The binder covers a surface of the crossover junction endodeoxyribonuclease RuvC from Caldicellulosiruptor saccharolyticus that is built from helices and their neighbouring loops. Methionine and leucine form a hydrophobic patch there, bordered by lysines, a tyrosine and exposed backbone. The binder is a 75-residue minibinder that lays its first and third helices across this site. All structures and binding outcomes here are computed predictions, and none comes from an assay.

Target sequence: MRVLGIDPGIALTGYGIIESKNGSEFKVIDYGRIETSSSLKKSMRLLHLYTELCSIISLYQPDVVAIEELFFSKNSKTAITIGEARGVIILTCIQNNLSIYEYTPLQVKQSITGYGRADKTQIQKMVKSLLGLSEIPKPDDVADALAVAMCHILSSSSVLYQEDEV

Starting binder: MTEKEKQERIAFLQRLLRYQKPNILELGATPEEMAEVEAKLAESIRRIRNDEDWAEILDDFVNFVEAGMKKIRAR

The two are predicted to dock like this:
Amino acid sequence: MRVLGIDPGIALTGYGIIESKNGSEFKVIDYGRIETSSSLKKSMRLLHLYTELCSIISLYQPDVVAIEELFFSKNSKTAITIGEARGVIILTCIQNNLSIYEYTPLQVKQSITGYGRADKTQIQKMVKSLLGLSEIPKPDDVADALAVAMCHILSSSSVLYQEDEV
Amino acid sequence: MTEKEKQERIAFLQRLLRYQKPNILELGATPEEMAEVEAKLAESIRRIRNDEDWAEILDDFVNFVEAGMKKIRAR
């Protein structure tokens, strides 16, 4: 199973592609980021995100997409723009006939470290270690995208039936 | 930690090593180096059973494995 993990943002969206055979290993296919220029209008930044995500999906042919669920405390401008980016990502996945799964920060932390109170540094060490990487992926958005993809693989021992739950 | 939490943490470390073993072997780890990793797992399990702090046990185990892999990569 090939999972595309996404950490959404209008300025920077992290992505990671991880393959796992029967949940017994992690194989990193690729990872990176989608950047949009702050000199562009928001509409053009969202179009760029859509276009790049379509290219990533076409190139890597993932089976499913995993995204981190966000919790907003207030009507902040950052929360609104992240929500807009998430909307584009969800639409792109649906257009490409991909199932999309959401995980809370607690679910990601619990799956990766065995407890929900892990700090960012410990998550990044686990991402490096479990994926067999020589260094921690940068920027943090890429490591977060890989973490949510790993969370899906670790959580998905019954993945064959998750599409029927929609 | 409760007994249930201890069992979950032991299972977590065993699963973690299961994911790590292919990477360690692909780097060319010797049987003696693999035995050192297994001994570290056994030590970490004893620390869980002795109710030591989980974040410290996990960090120490991961740092041990990563240091071993770094040494293998360097040769």
């Amino acid at each position: 199973m090939r999972v595309l993990g996404i950490d959404p943002g209008i300025a920077l969206t992290g992505y990671g592609i991880i393959e796992s055979k029967n949940g017994s290993e992690f194989k990193v296919i690729d990872y990176g980021r989608i950047e949009t220029s702050s000199s562009l209008k928001k509409s053009m930044r969202l179009l760029h995100l859509y276009t790049e995500l379509c290219s990533i999906i076409s190139l890597y042919q993932p089976d499913v997409v995993a995204i981190e669920e966000l919790f907003f405390s207030k009507n902040s401008k950052t929360a609104i723009t992240i929500g807009e980016a998430r909307g584009v990502i969800i639409l792109t996945c649906i257009q490409n006939n991909l199932s999309i799964y959401e995980y809370t920060p607690l679910q990601v932390k619990q799956s990766i470290t065995g407890y929900g109170r892990a700090d960012k540094t410990q998550i990044q060490k686990m991402v490096k270690s479990l994926l067999g990487l020589s260094e921690i992926p940068k920027p943090d958005d890429v490591a977060d995208a890989l973490a949510v993809a790993m969370c899906h693989i670790l959580s998905s021992s019954s993945v064959l039936y998750q599409e029927d739950e929609v | 930690m409760t007994e249930k939490e201890k069992q979950e943490r032991i299972a977590f470390l065993q699963r973690l090593l299961r994911y790590q073993k292919p990477n360690i072997l692909e780097l060319g780890a010797t049987p003696e180096e693999m035995a050192e990793v297994e001994a570290k797992l056994a030590e970490s399990i004893r620390r869980i059973r002795n109710d030591e702090d989980w974040a410290e046990i996990l960090d120490d185990f991961v740092n041990f494995v990563e240091a071993g892999m770094k040494k293998i990569r360097a040769r």

Each candidate is made from, and compared with, the best design so far, which I call the parent.

The first candidate is R9L/A55Q. Binder R9, on helix 1, hydrogen-bonds to the backbone of target G114, while A55, on helix 3, rests against target Y115 and bonds through its backbone to target Q122. What follows for predicted binding is a large impairment. The variant cannot be placed reliably on the target, and the loss cannot be assigned to either replacement.

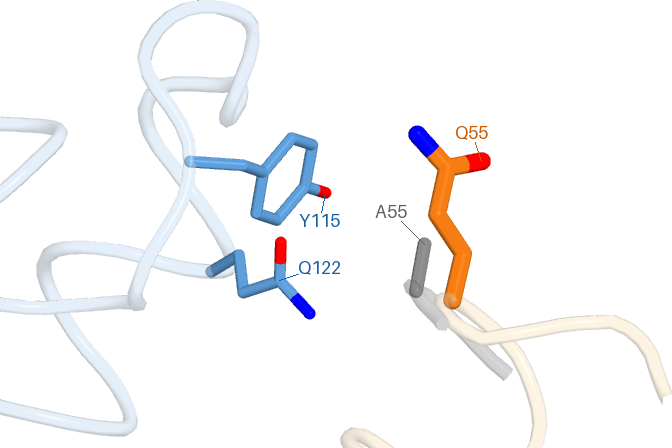
A55Q laid onto the parent's pose, with the old side chain gray, the new one orange, and target Y115 and Q122 blue. Here and below, any dashes link polar atoms that lie close in one sampled model; only those that persist from model to model count as bonds in the text.

R9N/W54F changes the same arginine along with binder W54, which hydrogen-bonds to the backbone of target T113 and leans on Y115. Grafting this pair onto the parent loosens its modelled grip. No dependable arrangement emerges, though removing two hydrogen-bond partners of the target's backbone is a plausible cost.

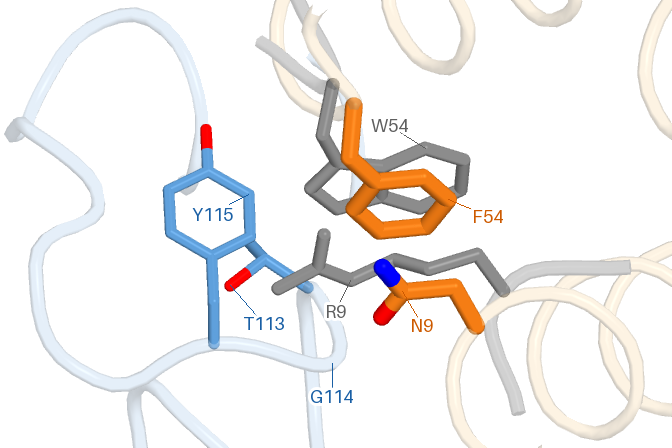
R9N/W54F beside target T113, G114 and Y115.

L16S replaces a helix 1 leucine that lies against target M126 and L130. The binder bearing it is predicted to outperform the parent by a wide margin, and becomes the new parent. Serine only grazes those two residues, while binder R15 gains contact with target L154 and binder R73 leaves target S134. The contacts do not readily explain so large a gain; perhaps a smaller side chain lets the helix settle better.

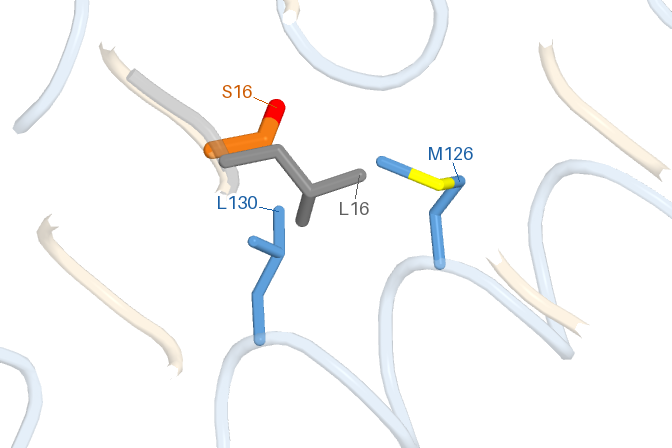
L16S opposite target M126 and L130.

F12A/R15G trims two helix 1 side chains: F12, which sits among target I112, T113, G114 and M126, and R15, which reaches target L154. The computed affinity is far lower than the parent's, and the binding geometry is uncertain. Losing the ring probably leaves a gap, and glycine may weaken the helix, but the effects are not separated.

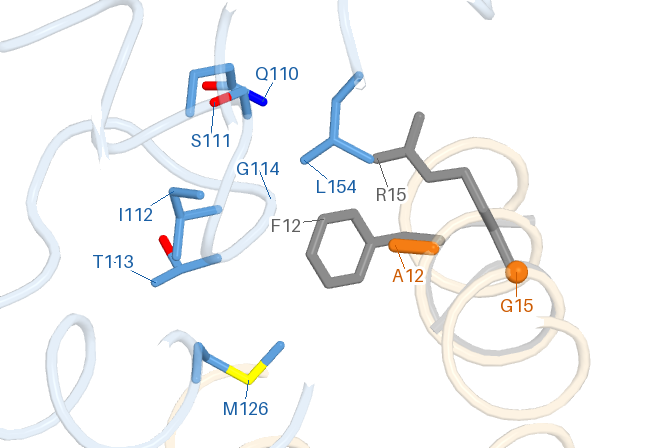
F12A/R15G laid onto the parent's pose, near target I112, T113, G114, M126 and L154.

Y19G removes a binder tyrosine that covers the target loop from G23 to F26, touches L154 and hydrogen-bonds to the G23 backbone. In the prediction, the variant behaves as a severely compromised binder. Its position is unresolved, but I suspect it suffers from the missing ring, from glycine's flexibility, or from both.

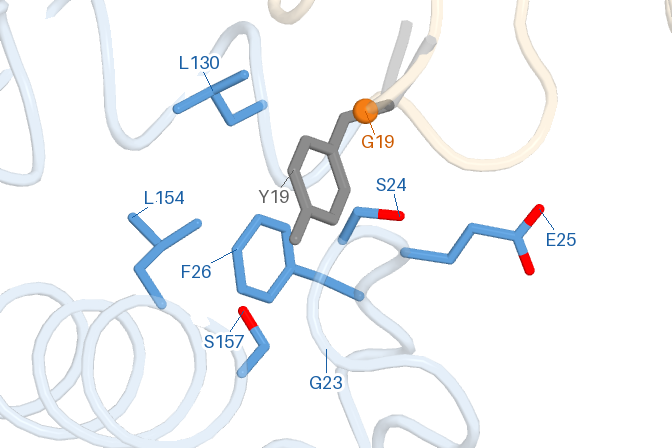
Y19G beside target G23 to F26, L130 and L154.

Y19H/Q20F changes that tyrosine together with binder Q20, which hydrogen-bonds to target S129. The pair is expected to make the design bind far worse. H19 bonds to the backbone of target S24 and touches F26 and L130, but misses G23, E25 and L154. Binder F20 meets target S129 and L130. Poorer coverage by the small, polar histidine or the rigid bulk of phenylalanine could be responsible.

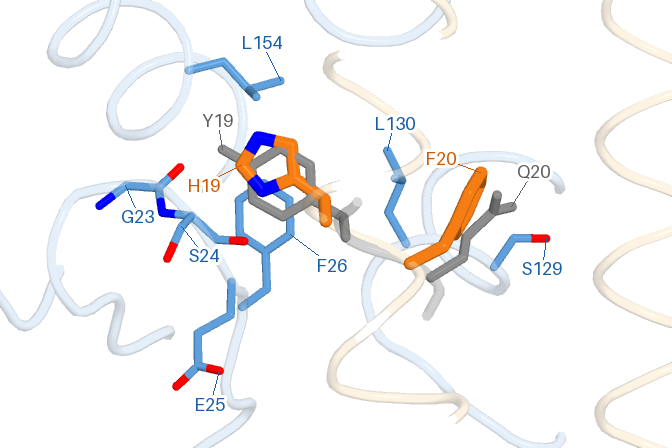
Y19H/Q20F with target G23 to F26, S129, L130 and L154.

The binder is next changed by Q20M alone, replacing the glutamine bonded to target S129. Predicted binding is enhanced, and this candidate becomes the parent. Methionine lies against target S129 and L130, so a flexible nonpolar chain seems worth more here than the hydrogen bond. Phenylalanine reaches the same residues, but its pairing with Y19H prevents a clean comparison.

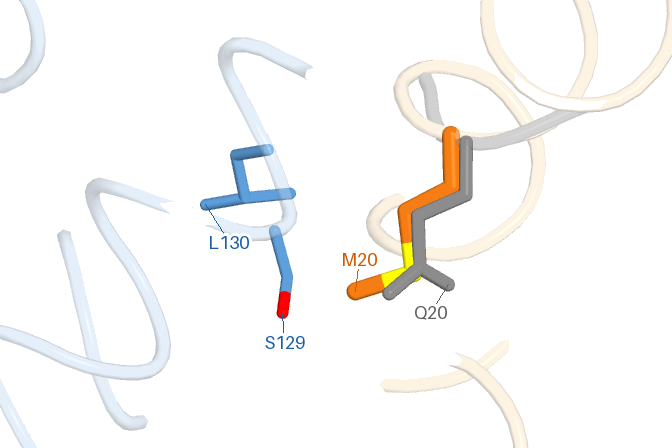
Q20M against target S129 and L130.

R9Q replaces an arginine that, in this parent, only brushes target G114 and Y115. The modelled grip is essentially unchanged, and the parent stays. Glutamine makes no lasting contact with the target, which suggests that position 9 contributes little in this background.

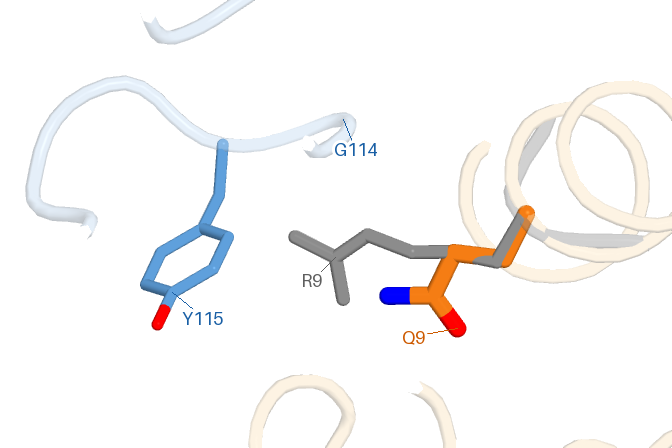
R9Q near target G114 and Y115.

Y19F/N23T takes the hydroxyl from the loop-covering tyrosine and replaces binder N23, which hydrogen-bonds to the backbone of target L130 and touches G132. This candidate is predicted to perform like the parent and is not carried forward. Both hydrogen bonds go, but F19 still covers target S24 to F26 and L154, and T23 still meets G132. Packing appears to matter more than these bonds.

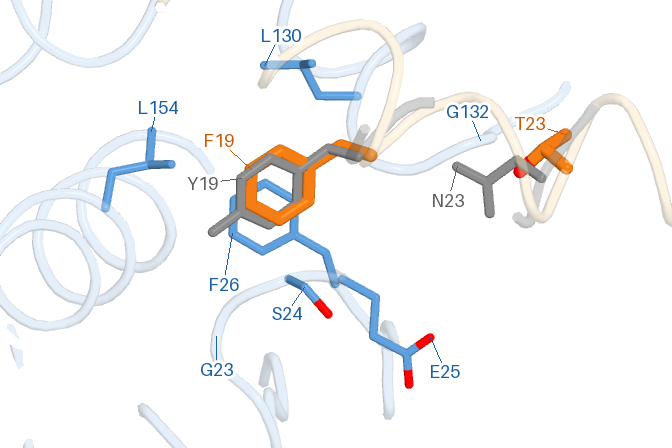
Y19F/N23T with target G23 to F26, L130, G132 and L154.

L58Q/D59L alters helix 3, where L58 nestles against target T113, Q122 and M126, and D59 forms a salt bridge with target K125. The variant's computed affinity is much lower. Of the leucine's partners, Q58 keeps only M126, and L59 scarcely reaches K125. Binder W54 also shifts its hydrogen bond from target T113 to G114. Putting a polar group in a packed site and removing a charge pair could each be costly.

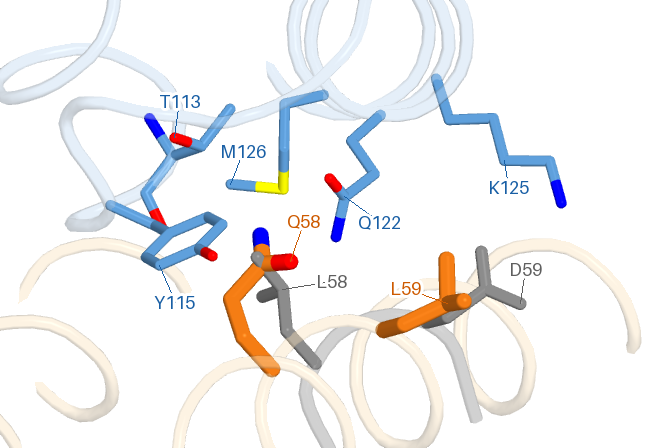
L58Q/D59L facing target T113, Q122, K125 and M126.

F12Y adds a hydroxyl to the binder ring seated among target I112, T113, G114 and M126. The variant is modelled as a badly compromised binder. Yet tyrosine keeps all those neighbours and adds a hydrogen bond to the I112 backbone, so the contacts do not account for the loss. The hydroxyl may crowd the site, or cost more to bury than its bond repays.

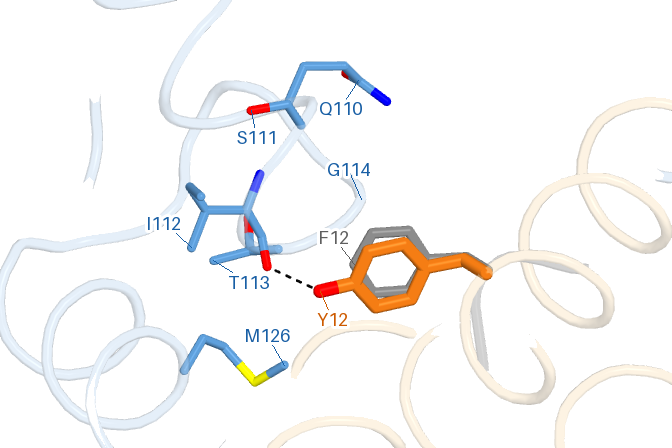
F12Y among target I112, T113, G114 and M126.

A55S/E66D changes the binder alanine beside target Y115 and Q122, and shortens a glutamate that pairs with target K128 and hydrogen-bonds to S129. Together they are predicted to make the design bind better, and both pass into the parent. S55 keeps the alanine's contacts and adds a hydrogen bond to Y115. D66 holds the salt bridge but releases S129, and binder V62 gains contact with target K125. The new hydrogen bond is a tempting explanation, though neither replacement is tested alone.

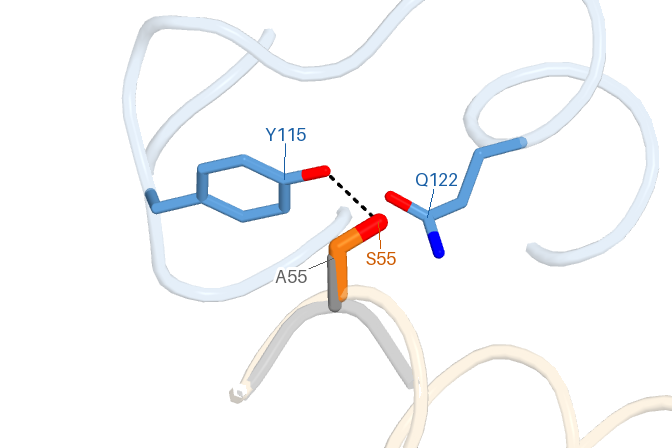
A55S beside target Y115 and Q122.

M69G removes a helix 3 methionine that just skims target S129. There is no net effect on predicted binding, so the parent stands. Glycine has no persistent target contact, and binder R15 loses its contact with target L154, suggesting that neither interaction is essential.

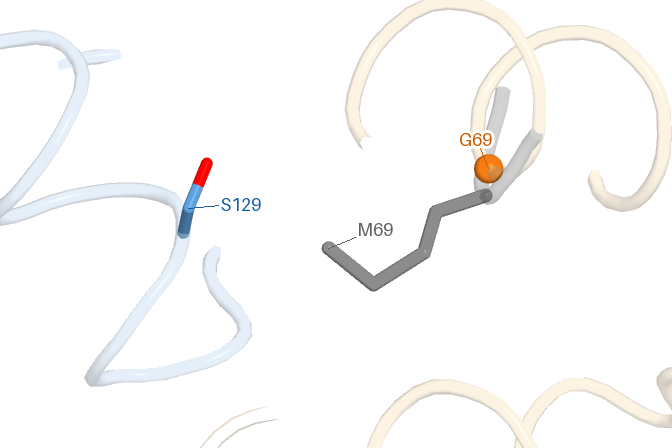
M69G near target S129.

N23V/W54Q replaces the binder asparagine bonded to the backbone of target L130, and the tryptophan that engages target T113 and Y115. Grafting these onto the parent weakens its computed grip. V23 makes only glancing contact with target L130 and G132, Q54 finds no stable partner, and binder D59 trades its salt bridge to K125 for a hydrogen bond to target Q122. Since N23T is tolerated alongside Y19F, I suspect the lost tryptophan, although no candidate isolates it.

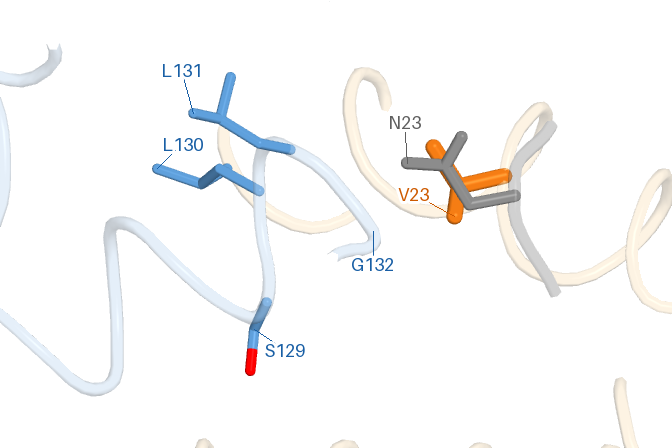
N23V beside target S129, L130, L131 and G132.

Y19F now comes alone, removing the hydroxyl bonded to the backbone of target G23. The binder bearing it performs much like the parent in the prediction, and tyrosine is retained. Phenylalanine still covers target G23 to F26 and L154, supporting the idea that the ring does the work.

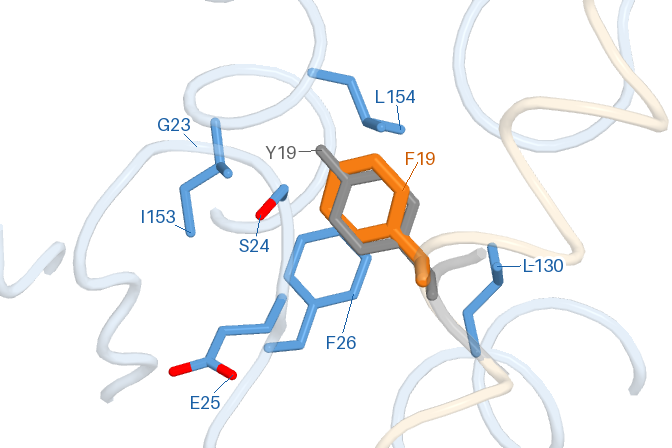
Y19F against target G23 to F26 and L154.

K70E reverses the charge of a helix 3 lysine that has no regular contact with the target. The expected affinity is about the same, and the parent is kept. E70 lightly touches target K128 and S134, while binder D66 exchanges its K128 salt bridge for a hydrogen bond to target S129. These changes may simply offset each other.

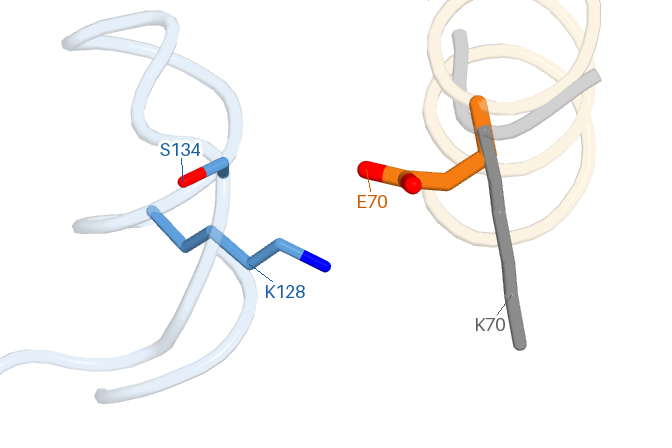
K70E near target K128 and S134.

The best design overall is L16S/Q20M/A55S/E66D, which has a confidently modelled interface and is predicted to bind far better than the start.

Its sequence: MTEKEKQERIAFLQRSLRYMKPNILELGATPEEMAEVEAKLAESIRRIRNDEDWSEILDDFVNFVDAGMKKIRAR

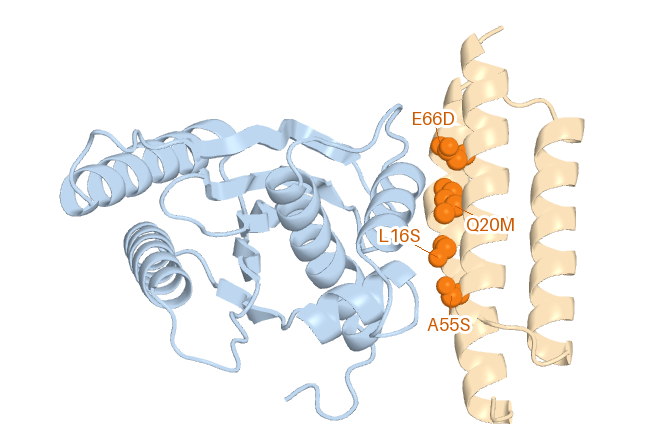
The whole final complex, with the target pale blue, the binder pale orange and the side chains that differ from the start as orange spheres.

Against this target, the predictions favor an aromatic and aliphatic centre with polar partners around it. On binder helix 1, that means phenylalanine at 12 beside target T113 and M126, tyrosine or phenylalanine at 19 across the target's G23 to F26 loop, serine over leucine at 16, and methionine over glutamine at 20.

On helix 3 the evidence comes from paired replacements and is less certain. It favors keeping W54 and L58 against the target's T113, Y115 and M126 region, keeping D59 opposite target K125, and combining serine at 55 with aspartate at 66 to meet target Y115 and K128. Binder positions 9, 23, 69 and 70 each tolerate at least one replacement. The predictions argue against tyrosine at 12, against stripping the ring from 19 and, more tentatively, against losing the ring at 12 or putting glutamine at 54, 55 or 58.